Scientist: The site on this bacterial ribonuclease P protein component mixes greasy side chains with arginines, across helices and strands. How does a nanobody cover the hydrocarbon while accommodating so much positive charge? Both chains are numbered sequentially, without an antibody numbering scheme.

The target: MSDTRFPREERLKLRNRIAHLFETGRRFSEGPVQVLWCLSSWPMERSAQVLVGAPKRRFKHAVDRNRFKRLLREAYRLERQDRLASCPPILLGFLYQGAPHMDLATLRSHVAAALDRVSAEAQKASAKS

The starting nanobody: QVQLVESGGGLVQAGGSLRLSCAASGITGSIFGSGWYRQAPGKERELVAGIIVIDDETYYADSVKGRFTISRDNAKNTVYLQMNSLKPEDTAVYYCAAILEGETPGAYWGQGTQVTVSS

Co-folded model of the target and the binder:
């Protein structure tokens, strides 16, 4: 897996992604990170399809937005394995809304807490069905 | 109390234009997404256009690409749908949807506005 190509999951039709979020999306804040998620109703190669963002309103320069997107992806990669092992398939989005300076270690702790909450809530929602 | 109010619907001849507006009031937090759905008689409700704040891409249904444009005025918490080159098949009730801060899963929905395109 030499590049960022999760073409089937990352390229999930924009229609399906948006429609599922409008129908069932849940959201919360964990420190500087806003989280939006829903159960996936389609087969996925991994337990989660992940989107990351940094808003243009807060971060005017693309290099800064890309830096925070990279930090979010790295924090997710480092924290996901143990926390999502029993998680049903989800679509998951992280939006960074924090200070311009943020180290990876601090961001990882927020992402870990967010993943713990999402995993617990997703398991409960899946068990009800 | 959160409320979404659509306006701008009506009767128009084929080839004409309408602009729908959706004003959101009672909002106490972030907007995570905005969109327009429509439901024609005897059909399932379908997503026409939508935006999620996490990524910058705007979705349009294939049947409306090039004719419809979604836009936002964040200062007014208002979302618009500009509908050009209208066709009889665009006849439907159009609903505004917004993912707003809150504990309820899914979007908040407006009451809908009727669009009727005569041939």
């Amino acid at each position: 897996m030499s590049d960022t190509r999760f073409p089937r999951e990352e390229r999930l039709k924009l229609r399906n992604r948006i429609a599922h979020l409008f129908e069932t999306g849940r959201r919360f804040s964990e420190g500087p990170v806003q989280v939006l998620w829903c159960l996936s109703s389609w087969p996925m190669e991994r337990s989660a399809q992940v989107l990351v963002g940094a808003p243009k309103r807060r971060f005017k320069h693309a290099v800064d937005r890309n830096r925070f997107k990279r930090l979010l992806r790295e924090a997710y990669r480092l924290e996901r394995q143990d926390r999502l092992a029993s998680c049903p398939p989800i679509l998951l989005g992280f939006l960074y809304q924090g200070a311009p300076h943020m180290d990876l270690a601090t961001l990882r702790s927020h992402v870990a807490a967010a993943l713990d909450r999402v995993s617990a809530e997703a398991q409960k929602a899946s068990a009800k069905s | 109390q959160v409320q979404l109010v659509e306006s701008g619907g009506g009767l128009v001849q084929a080839g004409g234009s309408l602009r729908l507006s959706c004003a959101a009031s009672g909002i106490t937090g972030s907007i995570f997404g905005s969109g327009w759905y429509r439901q024609a008689p005897g059909k399932e409700r379908e997503l026409v256009a939508g935006i999620i704040v996490i990524d910058d891409e705007t979705y349009y249904a294939d049947s409306v690409k090039g004719r419809f444009t979604i836009s936002r005025d964040n200062a007014k918490n208002t979302v618009y749908l500009q509908m050009n080159s209208l066709k009889p098949e665009d006849t439907a009730v159009y609903y505004c949807a917004a993912i707003l801060e809150g504990e309820t899963p899914g979007a908040y929905w407006g009451q809908g506005t009727q669009v009727t395109v005569s041939s």

Colleague: We can compare each variant with the baseline, the best design so far. All the structures and effects come from computation, with no experimental measurement.

Scientist: The first step is Glu101Met with Pro105Glu in the binder's CDR3. Glu101 grazes target Arg27, and Pro105 rests on target Arg26. Is the interaction likely to be reinforced?

Colleague: No, likely badly undermined. The variant cannot be placed reliably on the target, so contacts offer no explanation. The starting design remains the baseline.

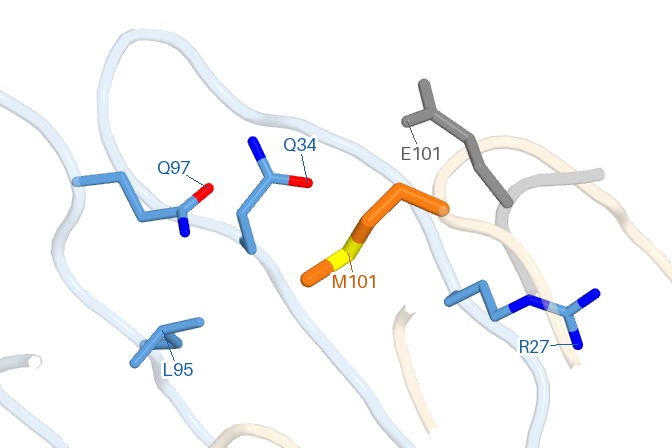
Glu101Met near target Arg27 and Gln34, with the old side chain gray, the new one orange and target residues blue. The close-ups each come from a single predicted structure, whose polar contacts are dashed; only those that persist from model to model count as bonds in the text.

Scientist: Binder Gly35 and Gly102 lightly touch target Phe22 and Arg27, respectively. Summarise the predicted consequence of Gly35Asp with Gly102Lys.

Colleague: Greatly reduced binding is predicted, with no dependable pose, so neither is kept. A carboxylate beside an aromatic ring and a lysine beside an arginine are both plausible liabilities.

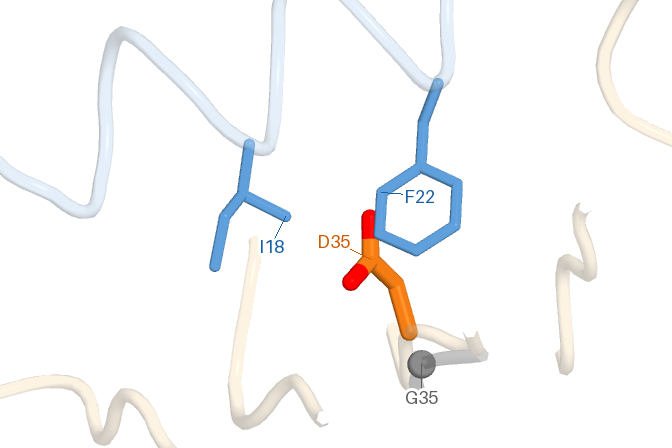
Gly35Asp overlaid on the baseline pose, near target Ile18 and Phe22.

Scientist: Is the nanobody predicted to bind better or worse after Ser30Pro, Tyr59Thr, Ile99Leu and Ala107Leu? Ser30 hydrogen-bonds to target Gln34, and Tyr59 covers target Leu14, Arg15 and Ile18. Ile99 meets target Leu21, Phe22 and Arg27, while Ala107 lies against that Phe22, sharing a backbone hydrogen bond.

Colleague: Much worse, the prediction says, and the pose is uncertain. Losing a hydroxyl, removing a ring or crowding the backbone contact could each contribute. The baseline stands.

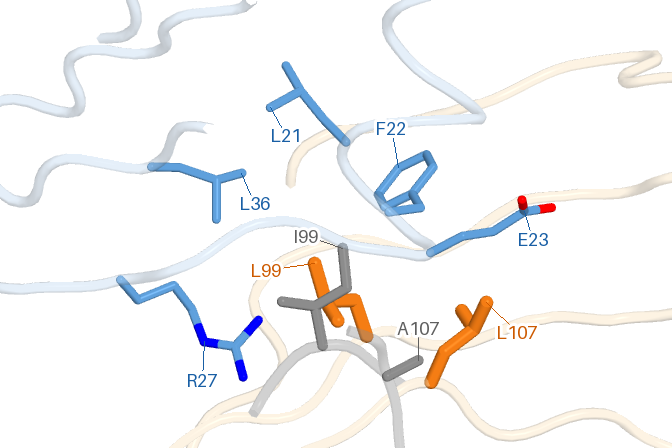
Ile99Leu and Ala107Leu near target Leu21, Phe22 and Arg27.

Scientist: Now take Ile99Leu with Pro105Glu. Ile99 again starts against target Leu21, Phe22 and Arg27, and Pro105 against target Arg26. Is the interaction likely to be reinforced?

Colleague: Yes, likely reinforced, and this becomes the baseline. Leu99 keeps target Leu21 and Phe22 and reaches Leu36 in place of Arg27. Glu105 contacts target Thr24 and forms a salt bridge with Arg26, while binder Asp56 gains one with target Lys69. Better hydrophobic fit and charge pairing may both help. Each substitution has already appeared in a losing variant, so a combination's result is no verdict on its members.

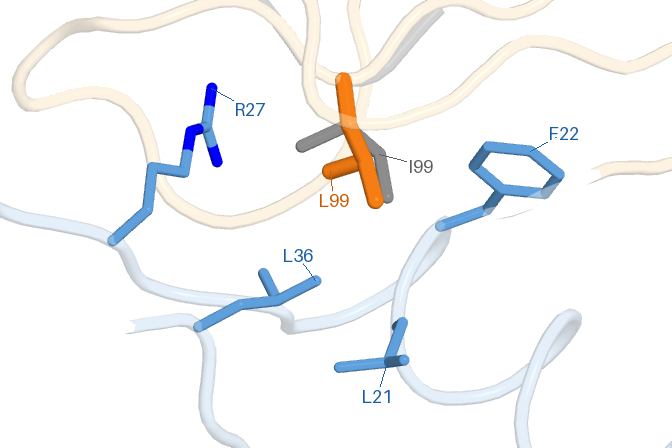
Ile99Leu among target Leu21, Phe22, Arg27 and Leu36.

Scientist: In CDR1, Phe32 lies against target Arg27, Gln34 and Leu36. In CDR2, Asp55 makes a salt bridge with target Arg17. Summarise the expected consequence of Phe32Trp with Asp55Ser.

Colleague: Reduced binding is expected, so both are dropped. Trp32 trades target Arg27 for Leu95, and Ser55 touches target Leu51. Binder Glu57 takes over the bridge to Arg17, but Asp56 loses its bridge to target Lys69. The larger ring or the lost charge may outweigh the gains.

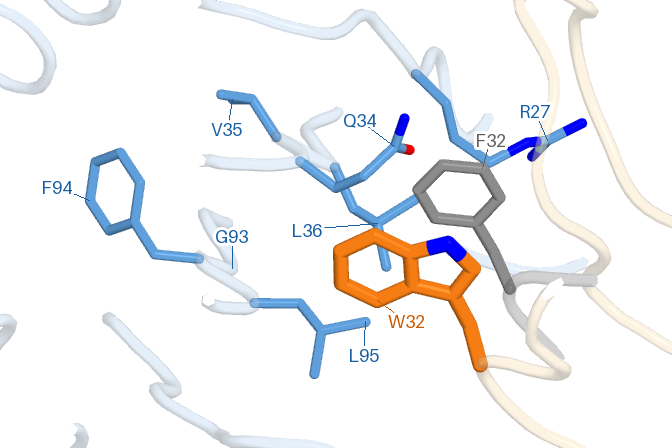
Phe32Trp near target Arg27, Gln34, Leu36 and Leu95.

Scientist: Is the nanobody expected to bind better or worse after Ser34Asn, Ile54Leu, Leu100Ile and Glu101Met? Ser34 brushes target Phe22, and Ile54 sits on target Leu51, Val52, Gly93 and Leu95. Leu100's backbone hydrogen-bonds to target Arg27, and Glu101 skims target Arg27, Ser29 and Gln34.

Colleague: Better, by prediction, and all four enter the baseline. Asn34, Leu54 and Ile100 keep their predecessors' contacts, while Met101 settles against target Arg27, Phe28 and Gln34. Binder Asp56 loses its bridge to target Lys69. Methionine's flexible, nonpolar chain may supply the gain, but it is not isolated here and belongs to a losing pair in the first step.

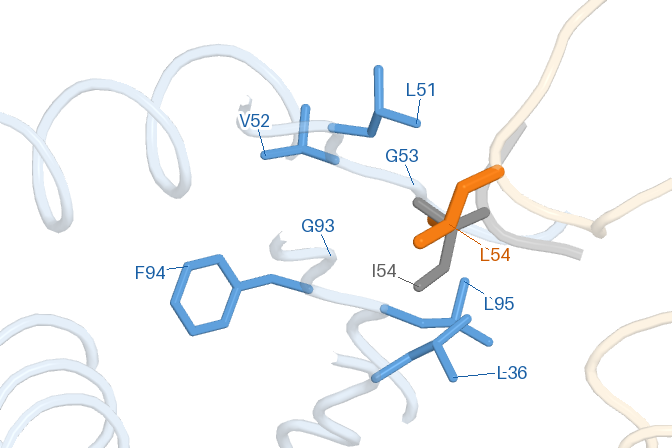
Ile54Leu against target Leu51, Val52, Gly93 and Leu95.

Scientist: Next come Ser30Tyr, Gly35Ile and Ile100Asp. Ser30 hydrogen-bonds to target Gln34, Gly35 just reaches target Phe22, and Ile100's backbone bonds to target Arg27. Is the interaction likely to be reinforced?

Colleague: No, likely severely undermined, and none is retained. No trustworthy pose emerges. Added bulk at binder positions 30 and 35 may obstruct the approach, whatever aspartate offers near an arginine.

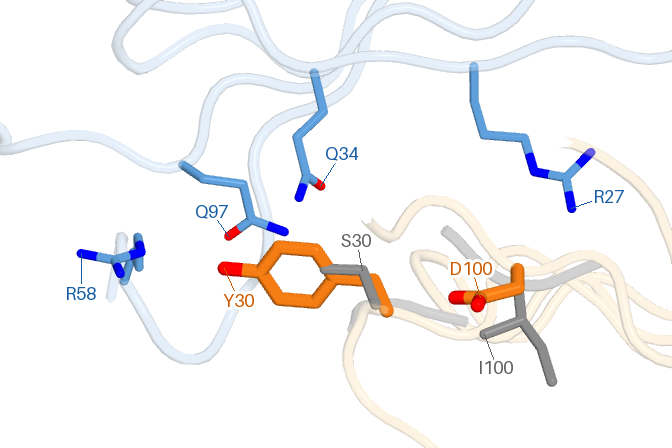
Ser30Tyr and Ile100Asp overlaid on the baseline pose, near target Arg27 and Gln34.

Scientist: Summarise the predicted consequence of Gly33Leu with Ile100Lys. Gly33 has slight contact with target Phe22, and Ile100 has that backbone bond to target Arg27.

Colleague: Sharply reduced binding is predicted, with the placement unresolved, so the baseline stays. Leucine may not fit where glycine does, and lysine could repel the arginine.

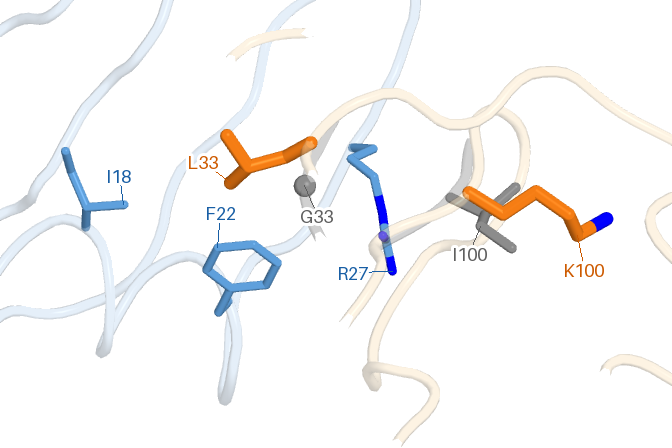
Gly33Leu and Ile100Lys near target Ile18, Phe22 and Arg27.

Scientist: Is the nanobody predicted to bind better or worse after Gly50Leu and Leu54Ile in CDR2? Gly50 grazes target Ile18, and Leu54 covers target Leu51, Val52, Gly93 and Leu95.

Colleague: Far worse in the model, so both are discarded. Leu50 meets target Ile18 and Phe22, but the binder shifts. Ile54 moves toward target Gly53, Ala54 and Pro55. Despite new contacts elsewhere, binder Ser30 loses target Gln34, and Phe32 loses both that residue and Arg27. Earlier baselines accommodate Ile54, so I suspect Leu50 acts as a wedge, though it is not tested alone.

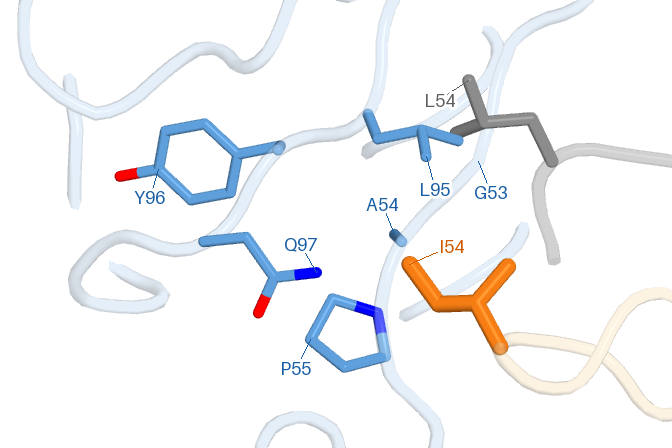
Leu54Ile near target Gly53, Ala54, Pro55 and Leu95, with the old binder overlaid on the new pose.

Scientist: Consider Ile31Thr, Ile52Leu and Glu57Lys. Ile31 has no stable target contact, Ile52 touches target Ile18, Leu21 and Phe22, and Glu57 lies against target Leu14. Is the interaction likely to be reinforced?

Colleague: Yes, likely reinforced, and all three join the baseline. Thr31 still has no steady partner. Leu52 contacts target Arg17, Ile18 and Leu21, Lys57 reaches target Phe6, and binder Tyr59 gains target Arg11. CDR2 may fit the helical surface better. Trading an acid for a base is evidently tolerable here, perhaps because lysine's long chain suits the aromatic ring.

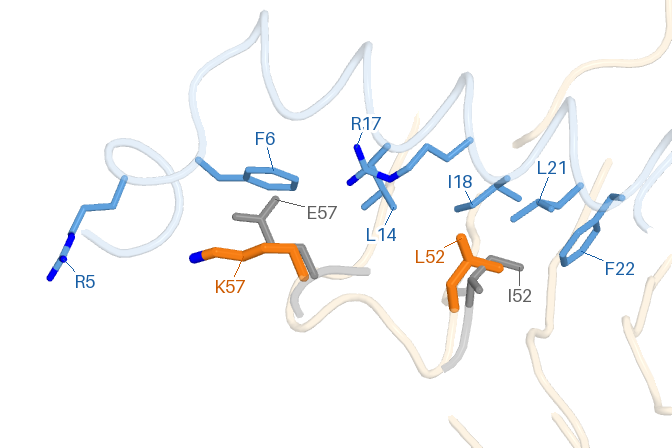
Ile52Leu and Glu57Lys near target Phe6, Arg17, Ile18 and Leu21.

Scientist: Summarise the expected consequence of Ser30Pro, Phe32Glu, Glu105Asp and Ala107Ser. Ser30 bonds to target Gln34, and Phe32 covers target Arg27, Gln34 and Leu36. Glu105 touches target Thr24 and pairs with Arg26, while Ala107 contacts target Phe22 through packing and a backbone bond.

Colleague: Binding is expected to fall steeply, and none is kept. Pro30 touches target Arg57, Glu32 meets target Leu95 and bonds to Gln97, and Ser107 bonds to target Arg27 and the Phe22 backbone. The shorter Asp105 loses the salt bridge, and binder Tyr37 loses target Phe22. The new hydrogen bonds probably cannot repay the lost aromatic packing and charge pair.

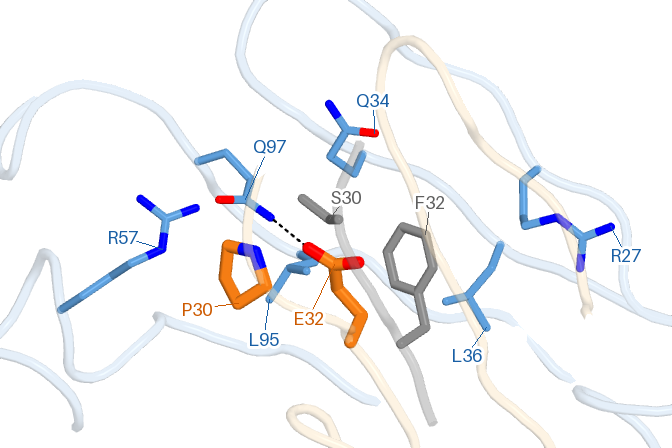
Phe32Glu and Ser30Pro near target Gln34, Arg57, Leu95 and Gln97.

Scientist: Is the nanobody expected to bind better or worse after Gly35Phe, Leu54Gln and Gly106His? Gly35 brushes target Phe22, Leu54 occupies the target's patch around Leu51 and Leu95, and Gly106's backbone bonds to target Gly25 and Arg27.

Colleague: Much worse by prediction, without any convincing pose, so the baseline holds. Rings replacing glycines could block close approach, and glutamine brings a polar group to a greasy patch.

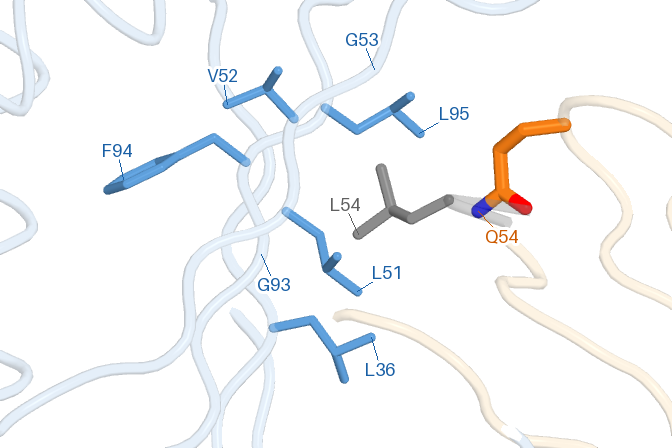
Leu54Gln overlaid on the baseline pose, near target Leu51, Val52, Gly93 and Leu95.

Scientist: What about Phe32Tyr, Leu54Ala and Ala107Pro? Phe32 meets target Arg27, Gln34 and Leu36, Leu54 fills that same patch, and Ala107's backbone bonds to target Phe22. Is the interaction likely to be reinforced?

Colleague: No, likely heavily undermined, and all are dropped. Tyr32 keeps the ring's contacts and adds target Leu95, but Ala54 only skims the strands. Pro107 still touches target Phe22 but has no amide hydrogen, and the backbone bond disappears, as does binder Ser30's bond to target Gln34. An underfilled patch and missing hydrogen bonds could explain the loss.

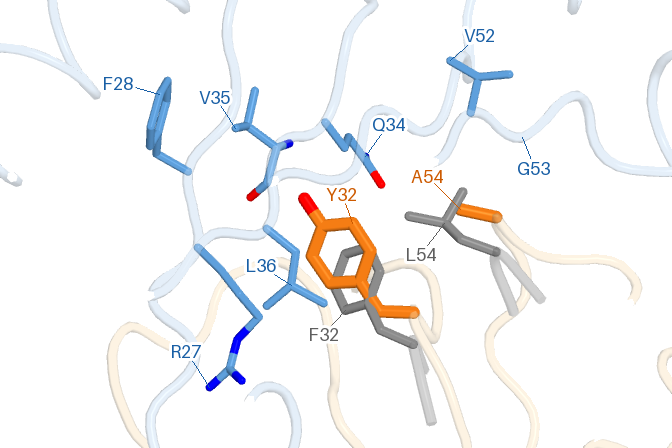
Phe32Tyr and Leu54Ala near target Arg27, Gln34, Leu36 and Val52.

Scientist: Summarise the predicted consequence of Phe32Gln with Leu54Arg. Phe32 starts on target Arg27, Gln34 and Leu36, and Leu54 on target Leu51, Val52, Gly93 and Leu95.

Colleague: Greatly reduced binding is expected, with no reliable arrangement of the pair, so neither carries forward. Both substitutions make nonpolar contact residues polar, and burying arginine's charge would probably be costly.

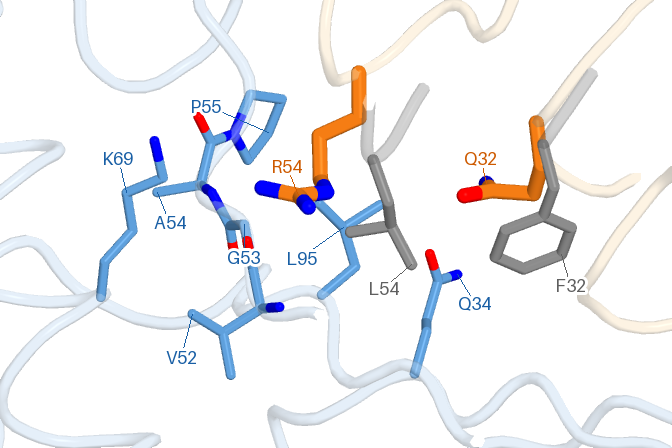
Leu54Arg and Phe32Gln overlaid on the baseline pose, near target Gln34, Val52 and Leu95.

Scientist: Is the nanobody predicted to bind better or worse after Ser30Pro, Gly50Asn and Leu54Tyr? Ser30 bonds to target Gln34, Gly50 lightly touches target Ile18, and Leu54 sits in the strand patch.

Colleague: Far worse by prediction, with the pose in doubt, so the baseline is unchanged. Proline removes the hydroxyl, while asparagine and tyrosine may need more room than these positions allow.

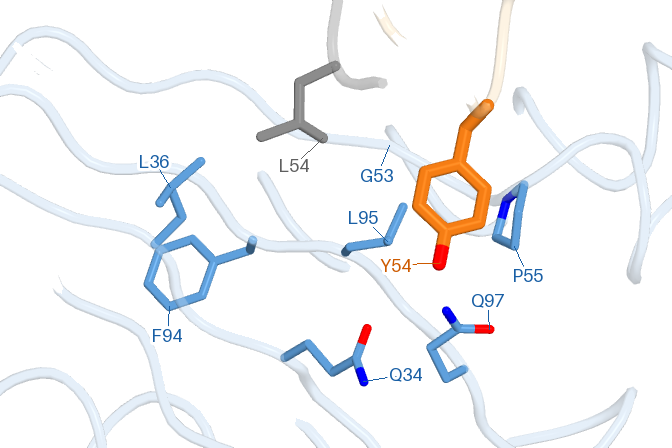
Leu54Tyr overlaid on the baseline pose, near target Leu36, Gly53 and Leu95.

Scientist: Take Leu52Tyr, Tyr59Leu, Leu99Ile and Gly102Pro. On the target, Leu52 contacts Arg17, Ile18 and Leu21, Tyr59 covers Arg11, Leu14 and Arg15, Leu99 meets Leu21, Phe22, Arg27 and Leu36, and Gly102 grazes Arg27. Is the interaction likely to be reinforced?

Colleague: No, likely greatly undermined, and none is adopted. Without a credible pose, the cause is unclear. Ile99 works in the starting pose, so crowding at 52, the lost ring at 59 or a stiffened CDR3 seem likelier culprits.

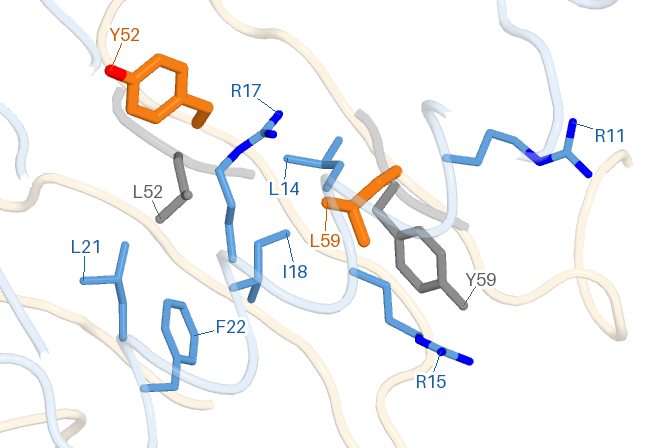
Leu52Tyr and Tyr59Leu overlaid on the baseline pose, near target Leu14, Arg15, Ile18 and Leu21.

Scientist: Which design is best overall?

Colleague: The baseline from the tenth step, carrying Ile31Thr, Ser34Asn, Ile52Leu, Ile54Leu, Glu57Lys, Ile99Leu, Leu100Ile, Glu101Met and Pro105Glu. It is predicted to bind far better than the start, with a confidently modelled interface.

Its sequence: QVQLVESGGGLVQAGGSLRLSCAASGITGSTFGNGWYRQAPGKERELVAGILVLDDKTYYADSVKGRFTISRDNAKNTVYLQMNSLKPEDTAVYYCAALIMGETEGAYWGQGTQVTVSS

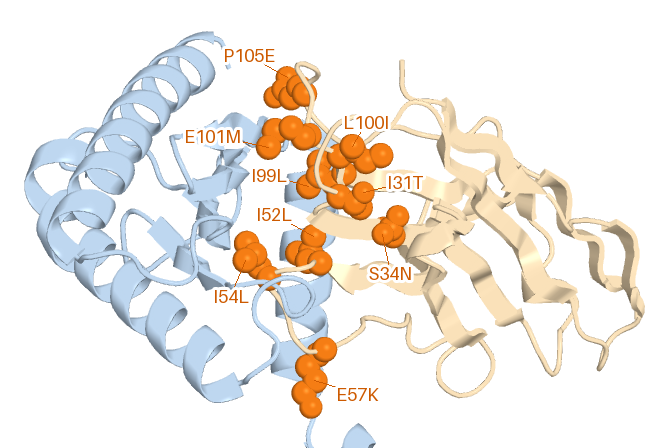
The final complex, with the target pale blue, the binder pale orange and side chains that differ from the start as orange spheres.

Scientist: So what does this target want from a binder?

Colleague: The predictions favor moderately sized nonpolar side chains on its greasy surfaces: binder Leu52 at target Ile18 and Leu21, Leu54 at Leu51 and Leu95, Leu99 at Leu21, Phe22 and Leu36, and Met101 at Arg27 and Phe28. The binder's aromatic Phe32, Tyr37 and Tyr59 cover target Leu36, Phe22 and Leu14, respectively.

They also favor well-placed polar partners. Binder Asp55, Asp62 and Glu105 pair with target Arg17, Arg11 and Arg26, Ser30 bonds to target Gln34, and the CDR3 backbone holds target Phe22, Gly25 and Arg27.

They disfavor variants that enlarge binder glycines 33, 35, 50, 102 or 106, replace Ser30, Phe32 or Ala107, or make position 54 tiny, polar or aromatic. Every substitution comes in a combination, so these preferences are inferences from whole variants.